Engineer: The target is a DUF2197 domain-containing protein from Bacillota: MNECCFECNKKLEGDEIAIYRRLVNRGATKYLCIDCLSKHFRCTRTLILERIEHFKEIGCTLFCK

The starting antibody Fv, numbered sequentially along each chain, is: VH: EVQLVESGGGLVKPGGSLRLSCAASGFTFSDFPSHWVRQTPEKRLEWVATISYDSNEKYFPDSVKGRFTISRDNAKNSLYLQMNSLRAEDTAVYYCARVNHLNPEVLETGFTVWGQGTTVTVSS VL: DIVMTQTPLSLSVTPGQPASISCKSSQRLYPRFGHIFFNWYLQKPGQSPQLLIYYASRRASGVPDRFSGSGSGTDFTLKISRVEAEDVGVYYCMQDLDYPITFGGGTKVEIK

A model of the two together, with the target as the first chain:
Amino acid sequence: MNECCFECNKKLEGDEIAIYRRLVNRGATKYLCIDCLSKHFRCTRTLILERIEHFKEIGCTLFCK
Amino acid sequence: EVQLVESGGGLVKPGGSLRLSCAASGFTFSDFPSHWVRQTPEKRLEWVATISYDSNEKYFPDSVKGRFTISRDNAKNSLYLQMNSLRAEDTAVYYCARVNHLNPEVLETGFTVWGQGTTVTVSS
Amino acid sequence: DIVMTQTPLSLSVTPGQPASISCKSSQRLYPRFGHIFFNWYLQKPGQSPQLLIYYASRRASGVPDRFSGSGSGTDFTLKISRVEAEDVGVYYCMQDLDYPITFGGGTKVEIK
């Protein structure tokens, strides 16, 4: 299933959907890409990528291996 | 420890210019957007400027747009506010501020790290 | 611009008693993907502001549980269940949903 960023329509990868659901709203049906997410929360892309790696390291099953 | 320290405040006449600095320490400054917020003598808080981590996006309220510019030097862990065409209503304590995203389990919002402020007085 | 209006302008509270501060926005602060971009700050005498509440209801790190935030739409409330001497200062609401980021005018809390 192809999901797109709600704001910029960029095609989303699984980890982008996973990090949005984990950090913003677990029950979300609309998502932001990493670029839009970082702008919305006034943080860097690097911070979002580090959070993805954190959840993979601790075994969160929302994320791709 | 995470710190922001403002400097460069002073007394200036209307129409004058002043450059404020904010020195960041205790965190990777280049990972964060940065903000200026001012507090008027009446104790109102006003957001003044935002700059993205890479300087590619800058935002201002209408009250200062065209008169103020914001910049950063990530190699020096420094944030700057250039204030031109100053008016009496620009008199305030100027703070630099940042969101603290140290908790990897959540995306926090709000300004959690503030400097101590630098005072700008614009008067004849 | 979203105007944030706080009431009351000042509040004198007997120590140990509850306090409540209201903030109304001029426009609805619609949740963005489940979160309301509304914050509360406290500025103690002689200090910089400090974040108390984000997402309308979540306590920032280190904030005692006697502080609670609630509300949605245009109406937001900060409650202090038992006011202590260290709670004196000026309380500000803020929205950061849309630029320009805007603050309320402040509510001064004193102990009587």

Analyst: All structures and outcomes here are computed, not measured.

Engineer: How does heavy-chain E57→I + L107→T + light-chain F33→H alter the interaction?

Analyst: The predicted interaction is diminished. Neither the starting design nor this mutant can be placed reliably on the target, so contacts cannot explain why.

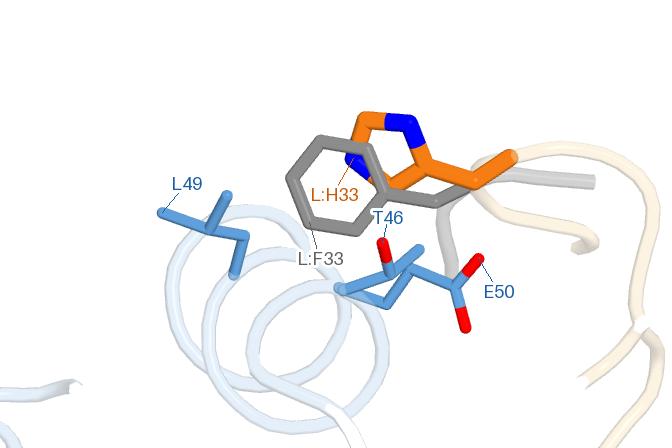
Light-chain F33→H near target T46, L49 and E50, with the old binder overlaid on the new pose, the old side chain gray, the new one orange and target residues blue. Dashes in these pictures mark polar contacts in a single prediction; the discussion ignores those that don't recur across predictions.

Engineer: Is heavy-chain L102→Q + light-chain Y55→F likely to strengthen binding?

Analyst: No, it is predicted to weaken it. CDR-H3 gains a polar amide and CDR-L2 loses a hydroxyl, with no dependable pose to interpret.

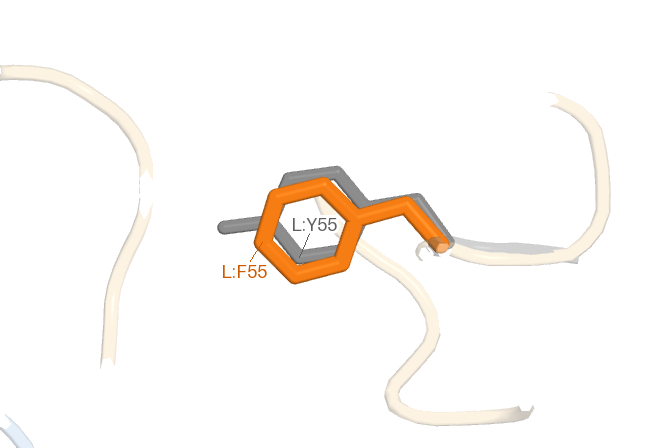
Light-chain Y55→F, with no target residue close enough to draw.

Engineer: Determine whether binding rises after heavy-chain F32→E + P104→D.

Analyst: No, predicted binding falls. Acids in CDR-H1 and CDR-H3 might seem suited to a target with several arginines, but the binder's placement remains uncertain.

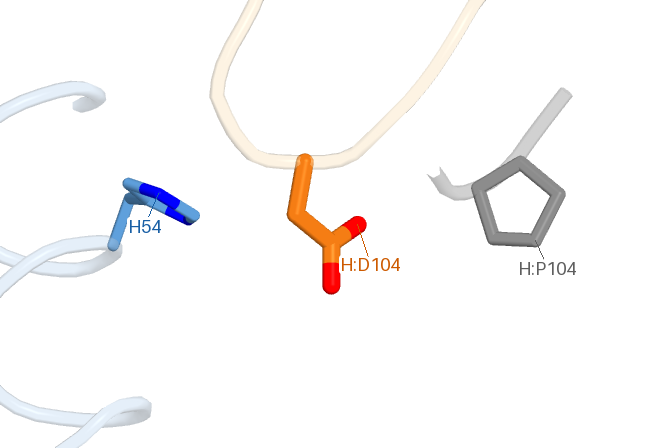
Heavy-chain P104→D near target H54.

Engineer: Should I expect heavy-chain E105→V + E108→F to leave binding intact, or change it?

Analyst: Expect a change for the worse. Exchanging two CDR-H3 acids for hydrophobic residues does not produce a clear binding mode either.

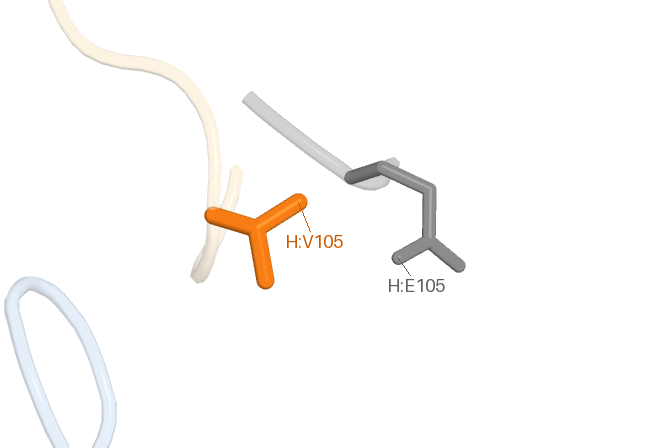
Heavy-chain E105→V, with no target residue within drawing range.

Engineer: How does heavy-chain Y53→F + E57→A alter the interaction?

Analyst: The modelled interaction is diminished. CDR-H2 gives up a hydroxyl and a charge, and the complex is still too uncertain to suggest a cause.

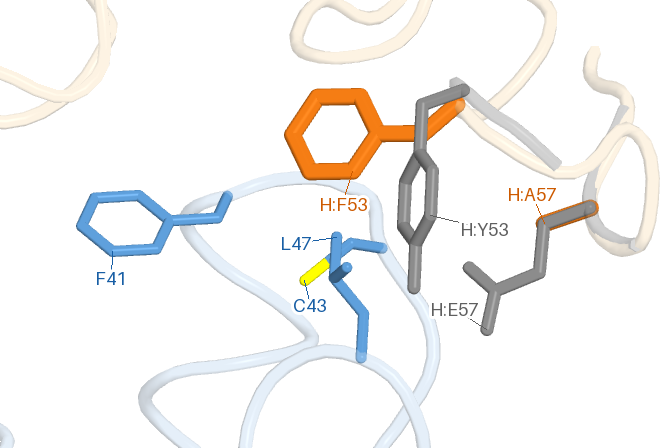
Heavy-chain Y53→F + E57→A near target F41, C43 and L47.

Engineer: Is heavy-chain Y53→H + light-chain R32→Y likely to strengthen binding?

Analyst: No, weaker binding is predicted. CDR-H2 gets a smaller ring and CDR-L1 trades a positive charge for an aromatic, without yielding trustworthy contacts.

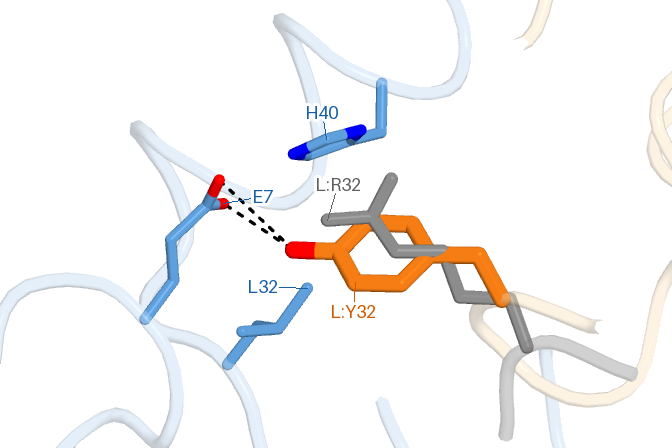
Light-chain R32→Y near target E7, L32 and H40.

Engineer: Does binding rise after heavy-chain E105→L + light-chain D96→T?

Analyst: No, computed binding falls. Each chain loses an acid from its third CDR, and where the antibody sits stays unresolved.

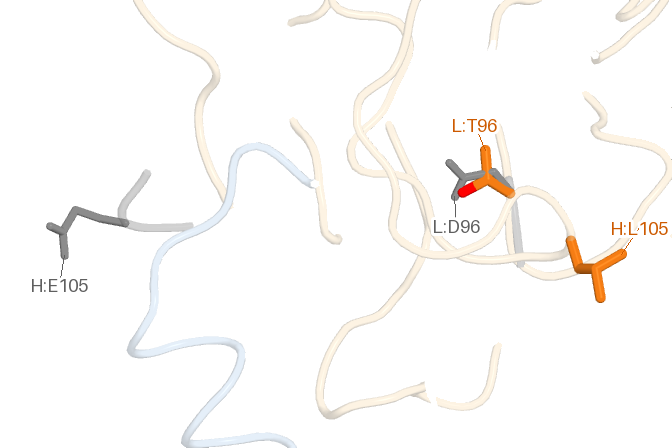
Heavy-chain E105→L + light-chain D96→T, with no target residue near enough to show.

Engineer: Should I expect heavy-chain P104→Q + E105→S + light-chain R32→S to change binding?

Analyst: Yes, for the worse, by prediction. Neutral polar residues replace a proline and two charges, again without a reliable pose. The starting sequence remains the best design so far.

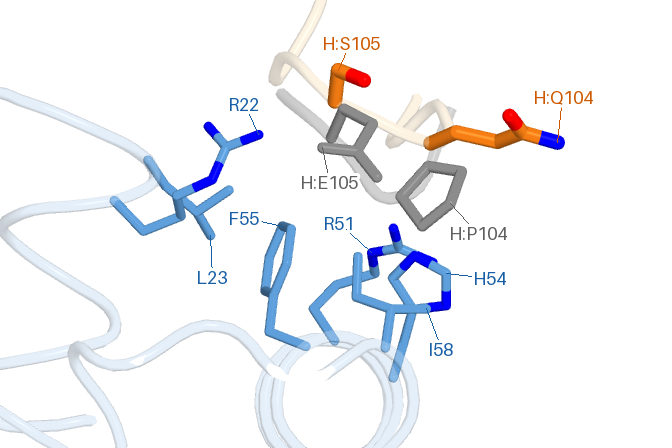
Heavy-chain P104→Q + E105→S near target R22, R51, H54 and F55.

Engineer: How does heavy-chain F32→G + light-chain G34→Y alter the interaction?

Analyst: The predicted interaction is enhanced, and the antibody now takes a well-defined position. Light-chain Y34 in CDR-L1 rests against target Y20, N25 and A28. Tyrosine offers a broad ring with a polar tip, which plausibly suits this mix of aromatic, polar and small residues, whereas glycine has no side chain to contribute.

Heavy-chain G32 in CDR-H1 only grazes target R42, though removing the phenylalanine may make room for the target. Either substitution could be responsible, and both are carried forward.

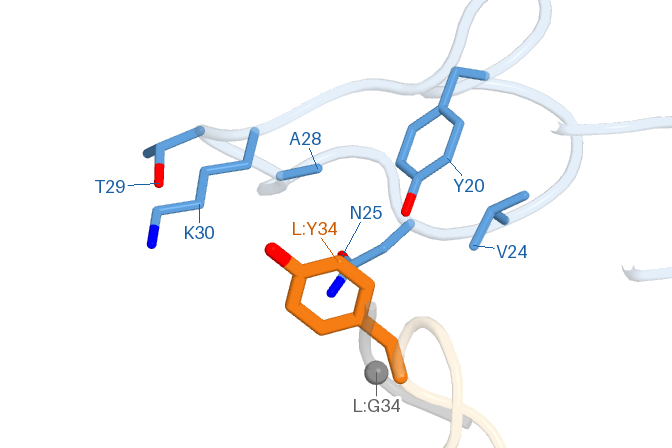
Light-chain G34→Y near target Y20, V24, N25 and A28.

Engineer: On that background, is heavy-chain S30→T + Y53→R likely to strengthen binding?

Analyst: No, it is expected to weaken it. Heavy-chain Y53 in CDR-H2 lies against target C43 and T44, while arginine keeps only T44. Heavy-chain S30 in CDR-H1 brushes target T44, and threonine makes no lasting contact. Light-chain H35 picks up target F41, apparently without compensating. A flat ring may cover this target loop better than a flexible, charged side chain. Neither substitution is kept.

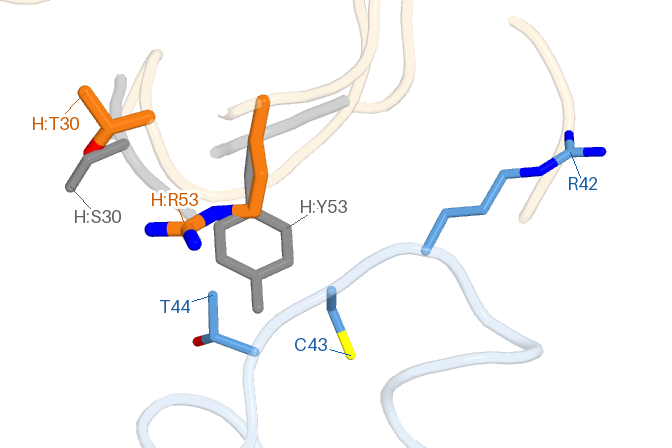
Heavy-chain S30→T + Y53→R near target R42, C43 and T44.

Engineer: Determine whether binding rises after heavy-chain H101→D + N103→W + P104→H.

Analyst: No, predicted binding falls, and the pose becomes uncertain again. In the best design so far, heavy-chain H101 leans on target L47, heavy-chain H101 and N103 make backbone hydrogen bonds to target R51, and heavy-chain P104 meets target H54. Backbone bonds depend on loop shape, so adding charge and bulk while removing a rigid proline may pull CDR-H3 out of position. The mutant is dropped.

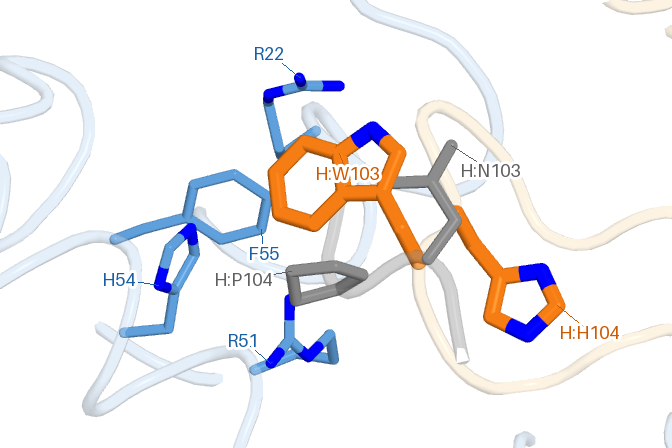
Heavy-chain N103→W + P104→H near target R22, R51, H54 and F55.

Engineer: Should I expect heavy-chain P104→L + light-chain F33→L + F37→W to leave binding intact, or change it?

Analyst: Expect a change for the better. In CDR-L1, light-chain F37 hardly reaches target F41, but the larger tryptophan packs against it. Light-chain L33 keeps the old phenylalanine's contacts with target L32 and H40 and adds F41. Heavy-chain L104 meets target H54 as proline does, so that contact does not require proline.

Elsewhere, heavy-chain D31 gains packing with target L47, and heavy-chain L107 with target R51. Better burial of the target's hydrophobic F41 is a plausible explanation, though the substitutions are not separated. All three join the best design so far.

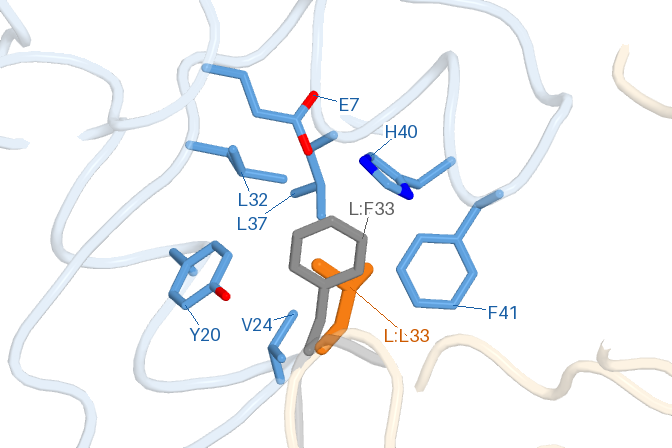
Light-chain F33→L near target V24, L32, H40 and F41.

Engineer: How does heavy-chain V106→Y + light-chain Y55→F alter the interaction?

Analyst: The computed interaction is enhanced, although the contacts do not readily explain it. Heavy-chain V106 in CDR-H3 has a backbone hydrogen bond to target R51, whereas tyrosine just skims target R22. In CDR-L2, light-chain Y55 packs against target F41, which the phenylalanine touches only lightly.

Heavy-chain L107 gains target L47 as heavy-chain D31 loses it, and heavy-chain E105 loses its hydrogen bond and packing with target H54. Light-chain Y55→F also appears in an earlier, poorer mutant with a different partner and background, so its own effect is unclear. Both substitutions are carried forward.

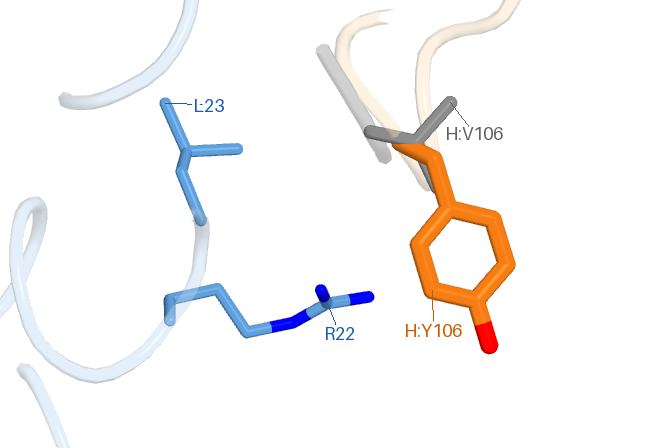
Heavy-chain V106→Y near target R22 and L23.

Engineer: Is light-chain Y34→G + D96→N likely to strengthen binding?

Analyst: No, it is predicted to weaken it greatly. Light-chain Y34 covers target Y20, V24, N25 and A28, and glycine leaves only a faint contact with V24. In CDR-L3, light-chain D96 forms a salt bridge with target R42, which neutral asparagine replaces with a backbone hydrogen bond.

Light-chain R32 also loses target H40, the hydrogen bond from light-chain H35 moves from the backbone of target V24 to that of L23, and heavy-chain E105 regains its bond to target H54. Losing both ring packing and a charge pair probably accounts for the drop. The best design so far stands.

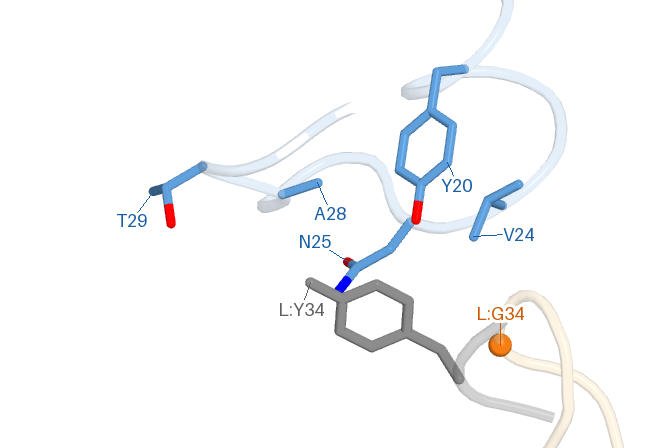
Light-chain Y34→G near target Y20, V24, N25 and A28.

Engineer: Does binding rise after heavy-chain D31→I + G32→R + light-chain Y34→T?

Analyst: No, predicted binding falls sharply, and no reliable pose remains. Beforehand, heavy-chain D31 and target T44 share a hydrogen bond between their backbones, and heavy-chain G32 sits at the edge of target R42. An arginine there could crowd and repel R42, while threonine is probably too short to cover the patch under light-chain Y34. No single cause can be assigned, and none of these is kept.

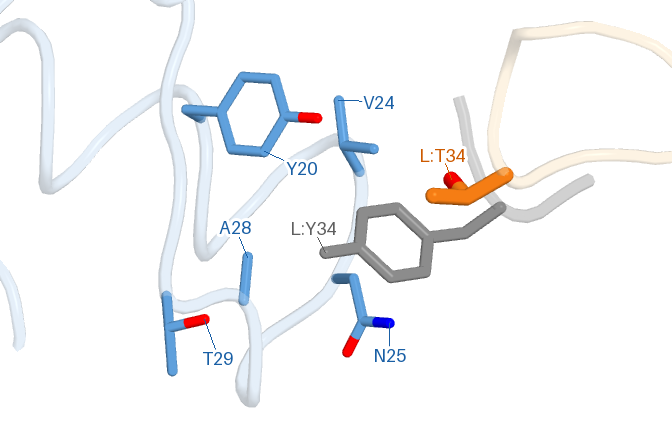
Light-chain Y34→T, overlaid on the earlier design's pose, near target Y20, V24, N25 and A28.

Engineer: Should I expect heavy-chain N56→S + light-chain Y34→G to leave binding intact, or change it?

Analyst: Expect a change for the worse. Heavy-chain position 56 in CDR-H2 has no consistent target contact as either residue, while light-chain G34 gives up the packing with target Y20, V24, N25 and A28. That points to the missing tyrosine, without strictly isolating it. The decline is smaller than when light-chain D96→N accompanies the same glycine, which suggests that the salt bridge matters too. This mutant is set aside.

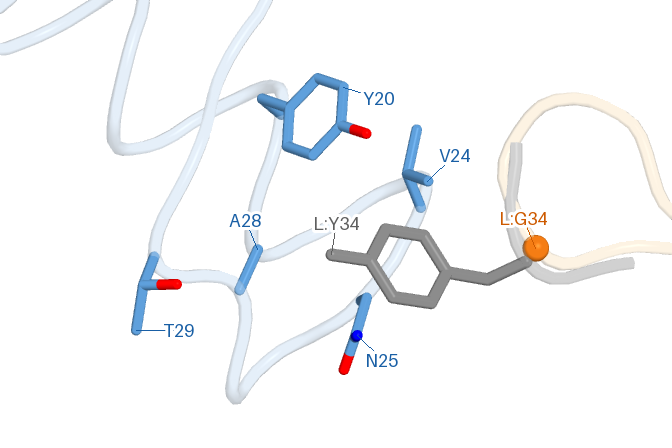
Light-chain Y34→G beside target Y20, V24, N25, A28 and T29.

Engineer: Which design is best overall?

Analyst: The one with heavy-chain F32→G + P104→L + V106→Y and light-chain F33→L + G34→Y + F37→W + Y55→F. It is predicted to bind far better than the start, with a confidently modelled interface.

Its sequence is: VH: EVQLVESGGGLVKPGGSLRLSCAASGFTFSDGPSHWVRQTPEKRLEWVATISYDSNEKYFPDSVKGRFTISRDNAKNSLYLQMNSLRAEDTAVYYCARVNHLNLEYLETGFTVWGQGTTVTVSS VL: DIVMTQTPLSLSVTPGQPASISCKSSQRLYPRLYHIWFNWYLQKPGQSPQLLIYFASRRASGVPDRFSGSGSGTDFTLKISRVEAEDVGVYYCMQDLDYPITFGGGTKVEIK

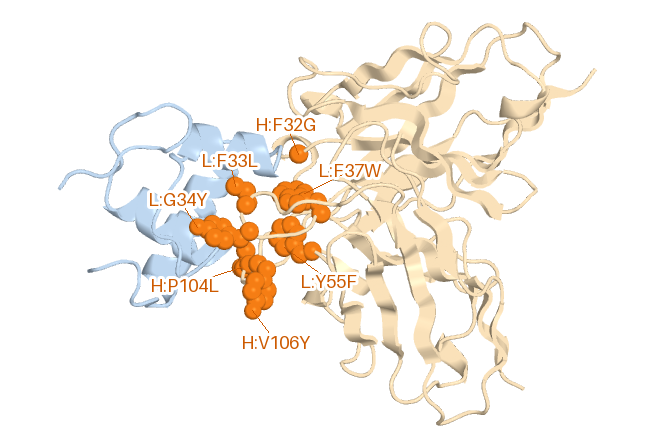
The whole final complex, with the target pale blue, the binder pale orange and side chains that differ from the start as orange spheres.

Engineer: What does this target want from a binder?

Analyst: The predictions favor tyrosine at light-chain 34, spread over target Y20, V24, N25 and A28, and an acid at light-chain 96 to pair with target R42. They also favor largely hydrophobic packing around target F41, supplied by light-chain L33 and W37 and heavy-chain L107 and T109. Alongside, light-chain R32 rests on target H40, and light-chain H35 bonds to the backbone of target V24.

On the heavy chain, the favored design has an aromatic Y53 against target C43 and T44, P33 against target R42, and a minimal side chain at 32, next to the backbone bond from D31 to target T44. Its CDR-H3 presents backbone groups to target R51 and R22, with heavy-chain H101 and L107 on target L47 and heavy-chain L104 on target H54.

The predictions argue against shrinking light-chain Y34, neutralizing light-chain D96, placing arginine at heavy-chain 32 or 53, or adding charge and bulk at heavy-chain 101 and 103. Each preference is inferred from substitutions made in combination.